# Side-chain substitutions in a nanobody directed at a Dyadobacter Fur-family protein

A tryptophan stands out in the mostly helical site examined here, its broad indole ring accompanied by aliphatic, polar and charged side chains. The target is a ferric uptake regulator family protein from Dyadobacter, possibly a single domain of it, and the binder is a nanobody (VHH). All structures are models, and whether a substitution strengthens binding, weakens it or leaves it alone is decided by computation, without measurement.

Target sequence: MSIEEQILLYFDENNLRRSSKKILVAKYLTAYQTEVAAETLWIMIRQKRMNISIASVYQALKWLVDLGYATKILKGRKTLYQIKETTPLSN

Starting nanobody: QVQLVESGGGLVQAGGSLRLSCAASGFTSDRYVTWWYRQAPGKEREWVAAILTSDGSTWYADSVKGRFTISRDNAKNTVYLQMNSLKPEDTAVYYCNVAELFDDGSVKEYWGQGTQVTVSA

Computed backbone of the complex, before any changes:
């Protein structure tokens, strides 16, 4: 099961409305495949003309880390994020 | 008090060059992002280029890659947009947009007043 599918399932299982901003940030973080700063993700999303605030990006990243979908990595004074690899449920 | 001062616009013939400046003052953070946007009459505002101070990374719209260069002078808190090989379709009002990033995760955004660039055939 992909990270996106796990996120959608999380919303359904907890009777929560799906957050398009959280899903969007997860997609971009997944596409990066490596560690990345929140600001870099925000710039990448904005250059596609998608309206998202940097505050929403920070909130989405915190949420992904809190739920265990992503890792927060500290390198000196830089804070980076990386999506976790997960085993598909059917495997 | 934060101020953004844009300069460098004007009239130029096709094939010519201009350099736009966005000078920032009054920031209390050393981390910020500067974008250049442009808006031609009757069109939506479009992104042109971006630079991030924390690592110096730059990004460009496909329509300007290889012709425009964004750079910064950290000592002057000034971001430049060097525009070479200008075309009539580059005619627009160019806007500087700055996001000041704070350690507590808050952001303040500022827009310049815009500077006209006109490229004659």
């Amino acid at each position: 099961m992909s990270i996106e599918e796990q996120i959608l399932l999380y919303f359904d299982e907890n009777n929560l409305r799906r957050s398009s901003k959280k899903i969007l940030v997860a997609k971009y973080l997944t596409a990066y495949q490596t560690e990345v700063a929140a600001e870099t993700l925000w710039i990448m999303i904005r250059q596609k003309r998608m309206n998202i605030s940097i505050a929403s990006v920070y909130q989405a990243l915190k949420w992904l880390v809190d739920l265990g979908y992503a890792t927060k990595i500290l390198k000196g004074r830089k804070t980076l994020y990386q999506i976790k690899e997960t085993t598909p449920l059917s495997n | 008090q934060v101020q953004l001062v844009e300069s460098g616009g004007g009239l130029v013939q096709a094939g010519g060059s201009l350099r736009l400046s966005c000078a920032a003052s009054g920031f209390t953070s050393d981390r910020y992002v500067t974008w250049w946007y442009r808006q031609a009459p009757g069109k939506e505002r479009e992104w042109v280029a971006a630079i991030l101070t924390s690592d110096g990374s730059t990004w460009y719209a496909d329509s300007v890659k290889g012709r425009f260069t964004i750079s910064r002078d950290n000592a002057k808190n000034t971001v430049y947009l060097q525009m070479n090989s200008l075309k009539p379709e580059d005619t627009a009002v160019y806007y500087c947009n700055v996001a000041e990033l704070f350690d507590d995760g808050s952001v303040k955004e500022y827009w310049g007043q815009g500077t006209q660039v006109t490229v004659s055939a």

Numbering runs sequentially along each chain and follows no antibody scheme. The tryptophan is target W42. Every substitution is made in the nanobody and compared with the parent, the best design up to that point. The first parent is the starting nanobody, which has no reliably modelled position on the target.

## V33I

V33I, in CDR1, ranks lower than the parent. Isoleucine adds one carbon while keeping the branched, nonpolar character of valine. Neither version docks reliably, so no particular contact can be blamed.

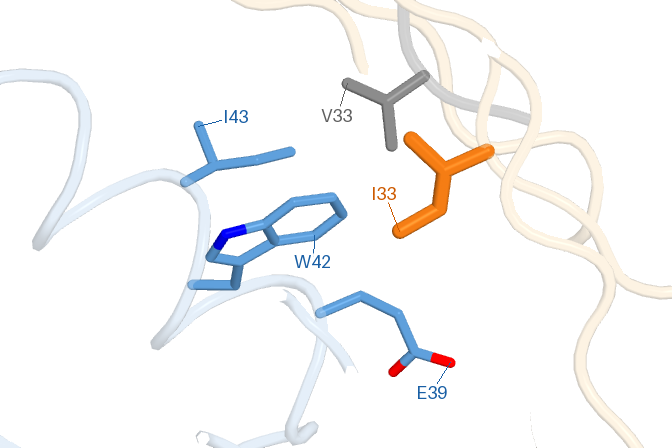
V33I near target E39, W42 and I43, with the old side chain in gray, the new one in orange and target residues in blue. These views use one predicted model apiece and draw its polar contacts as dashes; the discussion ignores those that don't recur across predictions.

## V33Y

For V33Y, predicted affinity is lower. Tyrosine brings an aromatic ring and a hydroxyl to the same CDR1 position, but the placement stays uncertain and neither group finds a dependable partner.

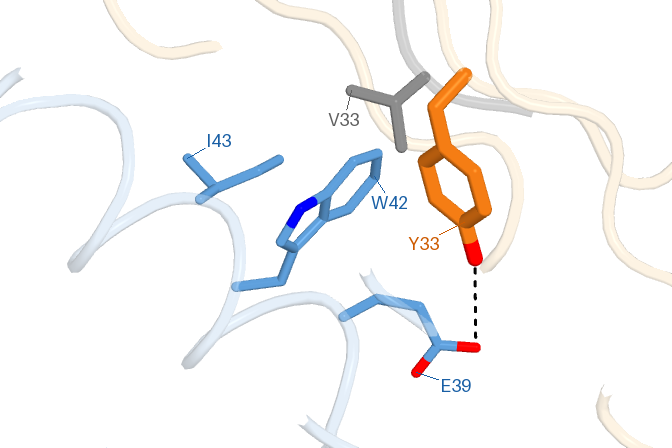
V33Y with target E39, W42 and I43.

## W35F

W35F, also in CDR1, is predicted to be tolerated, ranking about level with the parent. The model now settles on a pose, with the phenyl ring against target W42, I43 and R46. The tryptophan's larger ring system and NH therefore appear dispensable, but without a gain the substitution is not kept.

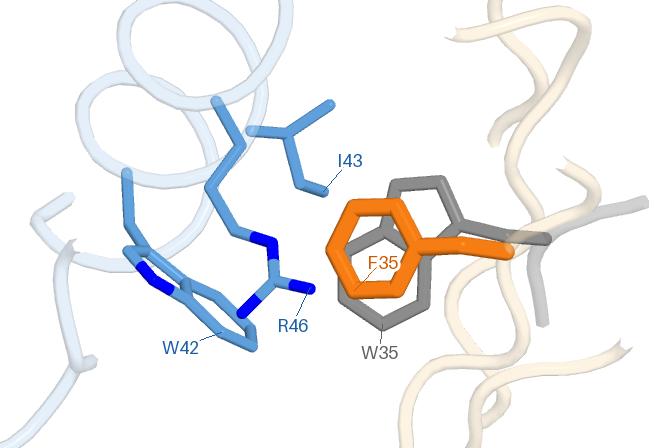
W35F beside target W42, I43 and R46.

## V33W

The predicted effect of V33W is negative, and the pose remains unresolved. All three larger replacements for valine have now fallen behind it, which suggests limited room at position 33, although no contacts confirm this.

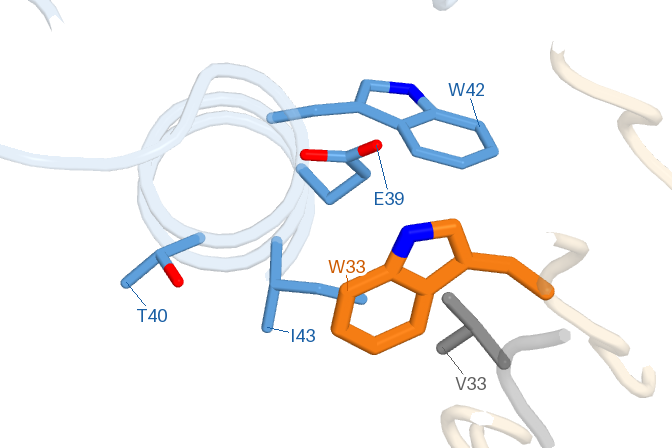
V33W with target E39, T40, W42 and I43.

## N97W

With N97W, at the base of CDR3, predicted binding is weaker. A small amide that can donate and accept hydrogen bonds gives way to a bulky indole. Neither design has a trustworthy pose from which to read the cause.

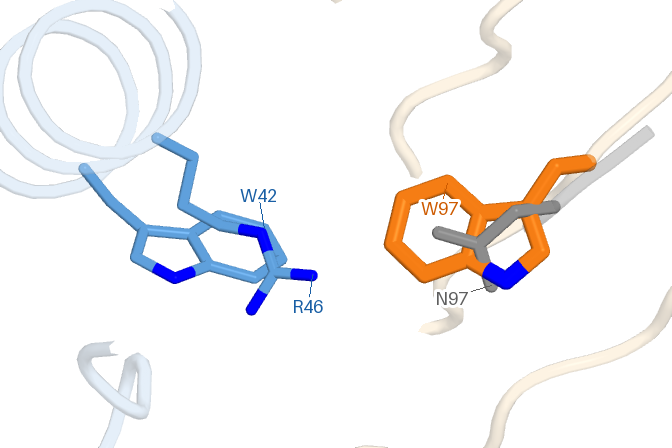
N97W near target W42 and R46.

## W59L

W59L, in CDR2, is predicted to be damaging. Leucine remains hydrophobic but lacks the broad, flat face of tryptophan. The lost surface may matter, though the docking is ambiguous before and after.

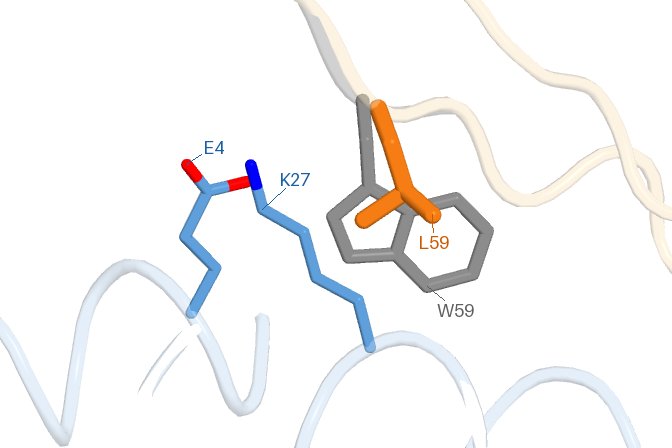
W59L near target E4 and K27, with the old binder superimposed on the new pose.

## W59R

W59R ranks below the parent, again without a settled pose. Arginine is long, flexible and charged. Since neither it nor leucine matches tryptophan, the aromatic ring itself may be useful here.

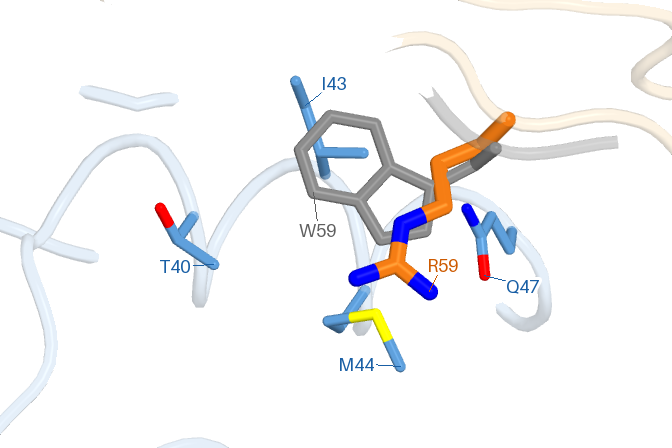
W59R with target T40, I43, M44 and Q47.

## L52I

Predicted affinity is lower for L52I, in CDR2. The two residues are isomers, and isoleucine branches closer to the backbone. Shape is thus a likelier cause than hydrophobicity, but there is no dependable interface to inspect.

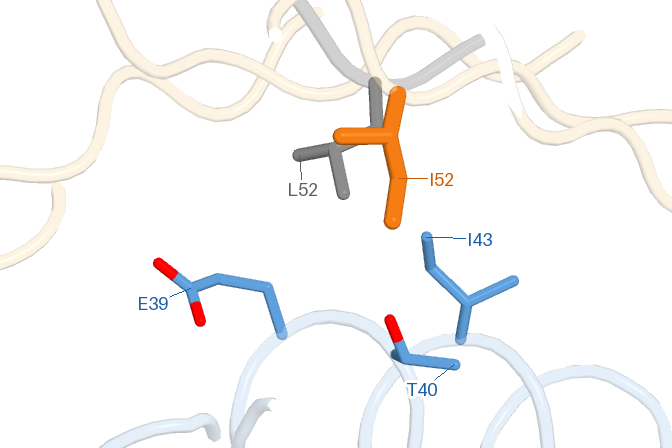
L52I near target E39, T40 and I43.

## L101V

L101V, in CDR3, has a negative predicted effect. Valine is one carbon shorter than leucine and offers less reach and less nonpolar surface. The binder's position remains uncertain, leaving the cost of that shortening unexplained.

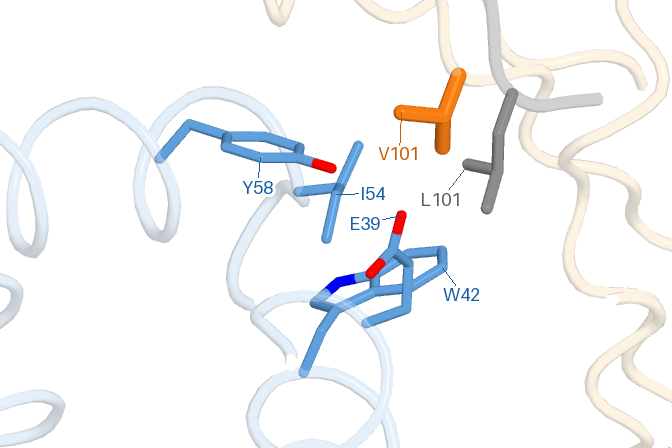
L101V with target E39, W42, I54 and Y58.

## N97T

For N97T, predicted binding is weaker. Threonine is small and polar, so excess bulk cannot account for both substitutions at this position. The asparagine amide may have a specific role, though these poorly defined complexes cannot show one.

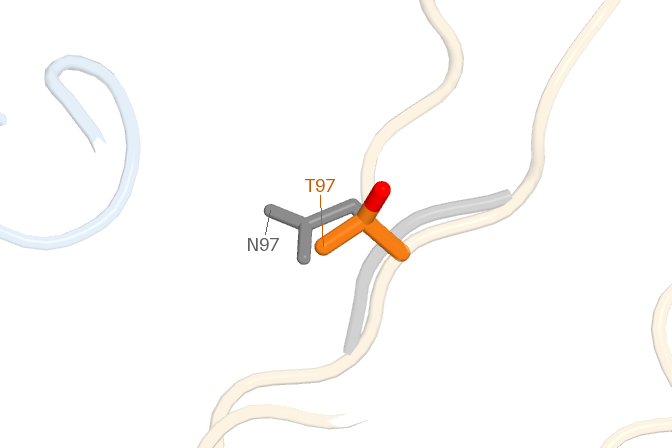
N97T, with the old binder superimposed on the new pose and no target residue near enough to draw.

## L101R

L101R ranks lower than the parent. Arginine has ample reach, but it puts a positive charge where leucine offers only hydrocarbon. No convincing pose emerges, and so no salt bridge can be assigned to it.

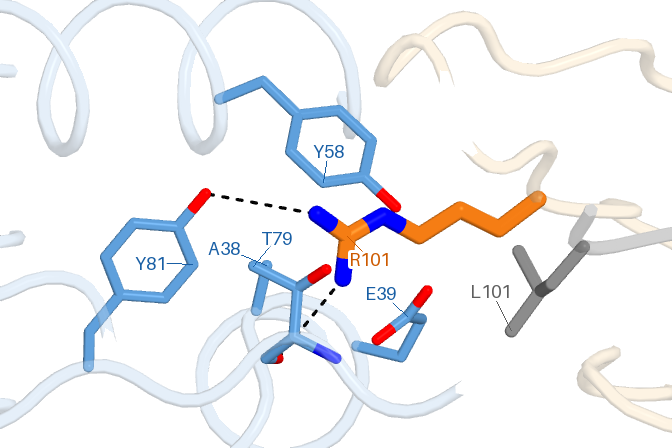
L101R near target A38, E39, Y58, T79 and Y81, with the old binder overlaid on the new pose.

## A50L

A50L, in CDR2, is predicted to be damaging. Replacing a methyl with a branched four-carbon side chain could crowd its surroundings, but this is conjecture, because neither design is placed with confidence.

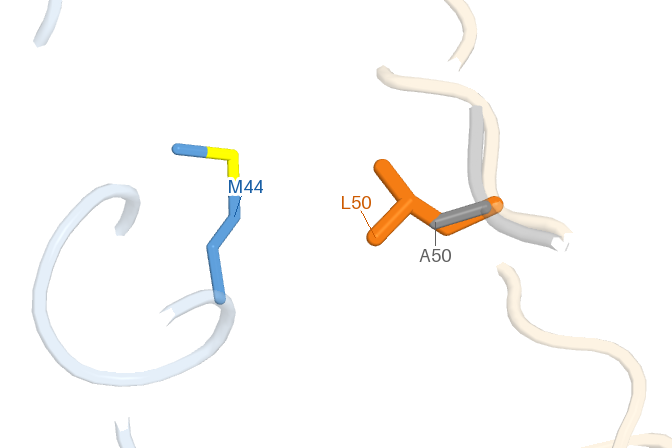
A50L near target M44, with the old binder overlaid on the new pose.

## V107S

V107S, in CDR3, is predicted to be advantageous and becomes the new parent. Where the valine design has no defined pose, this one docks, with S107 just grazing target I54. So light a contact hardly explains the gain. A smaller, more polar side chain may instead let the loop settle against the target.

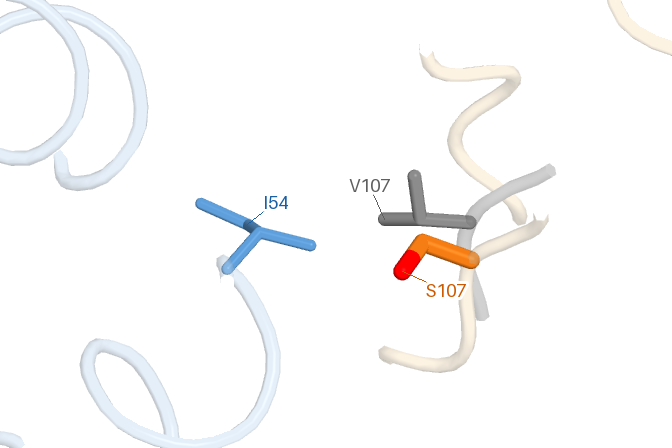
V107S beside target I54.

## L101Q

With L101Q, predicted binding is much weaker. In the parent, L101 rests against target I54, whereas with glutamine the reliable pose disappears altogether. A polar amide is a poor partner for an isoleucine side chain. Together with the valine and arginine designs, this suggests that position 101 needs both the length and the nonpolar character of leucine. The V107S parent stands.

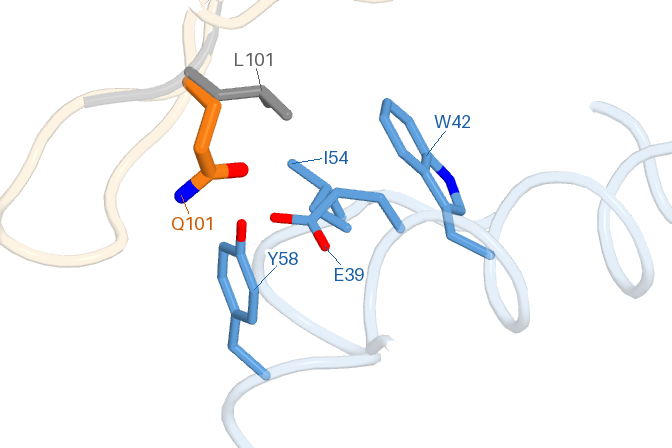
L101Q with target E39, W42, I54 and Y58, the variant being superimposed on the parent's pose.

## G105P

G105P, in CDR3, ranks far higher than the parent and is carried forward with V107S. The glycine only brushes target Y58, while proline lies against both Y58 and Q59. Its ring supplies nonpolar surface well suited to a tyrosine face, and it restricts the backbone, which may hold the loop in a fitting shape.

The interface also shifts elsewhere. Binder V33 gains contact with target W42, and binder W35 with target I43. At the same time, binder N97 loses a hydrogen bond to target R46, and binder D103 comes close to the similarly charged target E39. The improvement is large despite these two apparent costs.

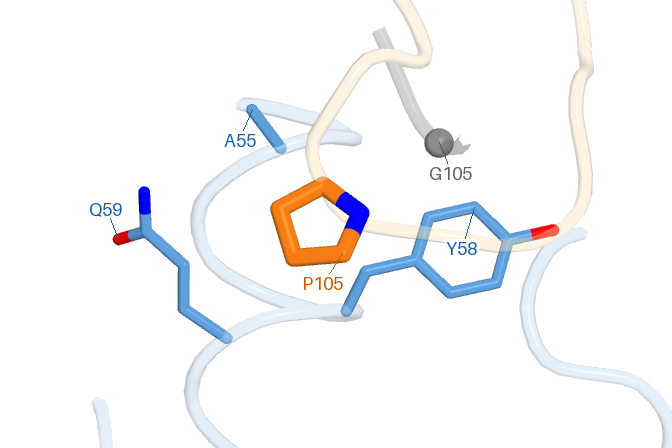
G105P with target A55, Y58 and Q59.

## W35S

The predicted effect of W35S is positive, and it joins V107S+G105P in the parent. The tryptophan touches target W42, I43, R46 and Q47, whereas serine makes no lasting contact with the target. Two small binder residues gain partners instead: V33 meets target E39, and A50 meets target I43.

Removing the indole plausibly lets the surrounding surface sit closer. The neutral result for W35F, in an earlier parent, is compatible with this reading, since phenylalanine retains much of the bulk. A residue can touch many partners and still not be the best occupant of its position.

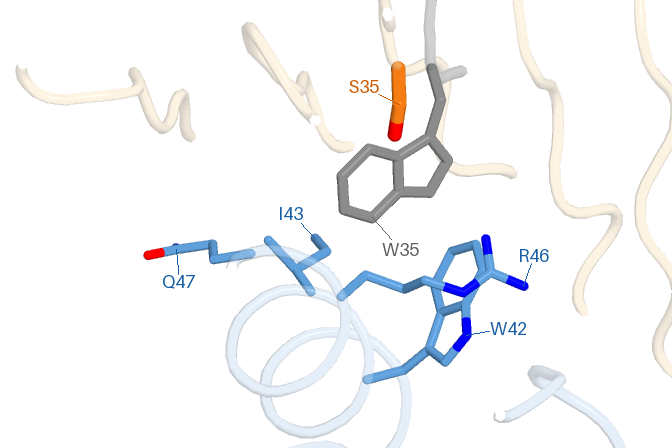
W35S near target W42, I43, R46 and Q47.

## K108R

K108R, in CDR3, leaves predicted affinity essentially unchanged. Both side chains are positively charged, and both make only glancing contact with target I54. A salt bridge appears elsewhere, between binder D30 and target R77, but brings no net advantage, so lysine is retained.

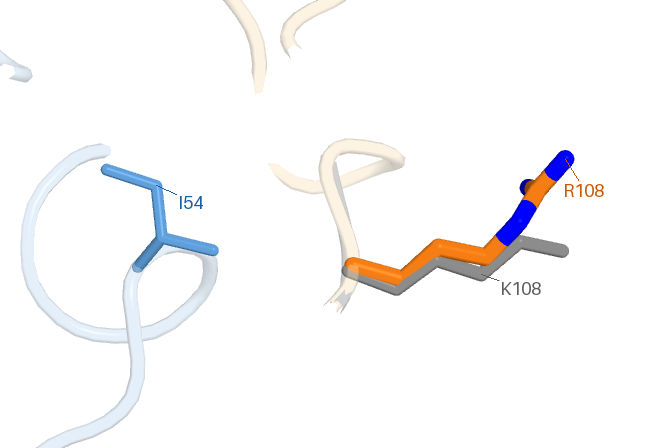
K108R beside target I54.

## The resulting nanobody

The best design is W35S+G105P+V107S. It ranks far above the starting nanobody, and its interface is predicted with moderate confidence.

Final sequence: QVQLVESGGGLVQAGGSLRLSCAASGFTSDRYVTSWYRQAPGKEREWVAAILTSDGSTWYADSVKGRFTISRDNAKNTVYLQMNSLKPEDTAVYYCNVAELFDDPSSKEYWGQGTQVTVSA

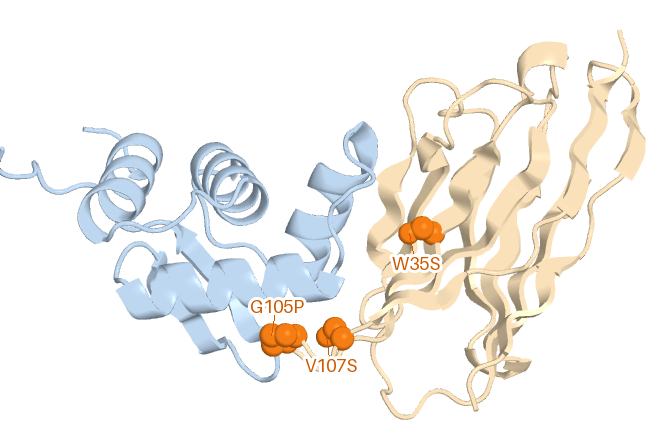
The whole final complex, with the target in pale blue, the binder in pale orange and the side chains that differ from the start as orange spheres.

## What the target asks of a binder

The predictions favor compact nonpolar side chains around target E39, W42 and I43. Binder V33 touches all three, A50 meets I43, L52 lies along E39, and A99 spans W42 and I54. Nearby, binder W59 covers target I43 and M44, where its aromatic ring appears preferable to leucine or arginine. Position 35 does best with a small residue that seems to make room for its neighbours.

Toward target I54, Y58 and Q59, the models favor a closely fitted CDR3. Binder L101 contacts E39 and I54, P105 lies against Y58 and Q59, and S107 now rests on I54 and Y58.

Polar pairs and framework residues complete the modelled interface, although no substitution tests them. Binder R31 forms a salt bridge with target E39. Binder E109 forms one with target R46 and also touches W42. Binder D103 hydrogen-bonds to target Y58, while remaining near the negative charge of E39. From the framework, Y37 hydrogen-bonds to target R46, W47 lies against target R46 and Q47, and Y37 and W111 both meet target M50.

The predictions argue against enlarging binder positions 33 or 50, changing the branching at 52, exchanging N97 for tryptophan or threonine, and giving up the ring at 59. Most of that evidence comes from designs without a settled pose, so the structural reasons are tentative. The clearest preferences are for proline at 105 and for leucine at 101, where shorter, charged and polar replacements all weaken predicted binding.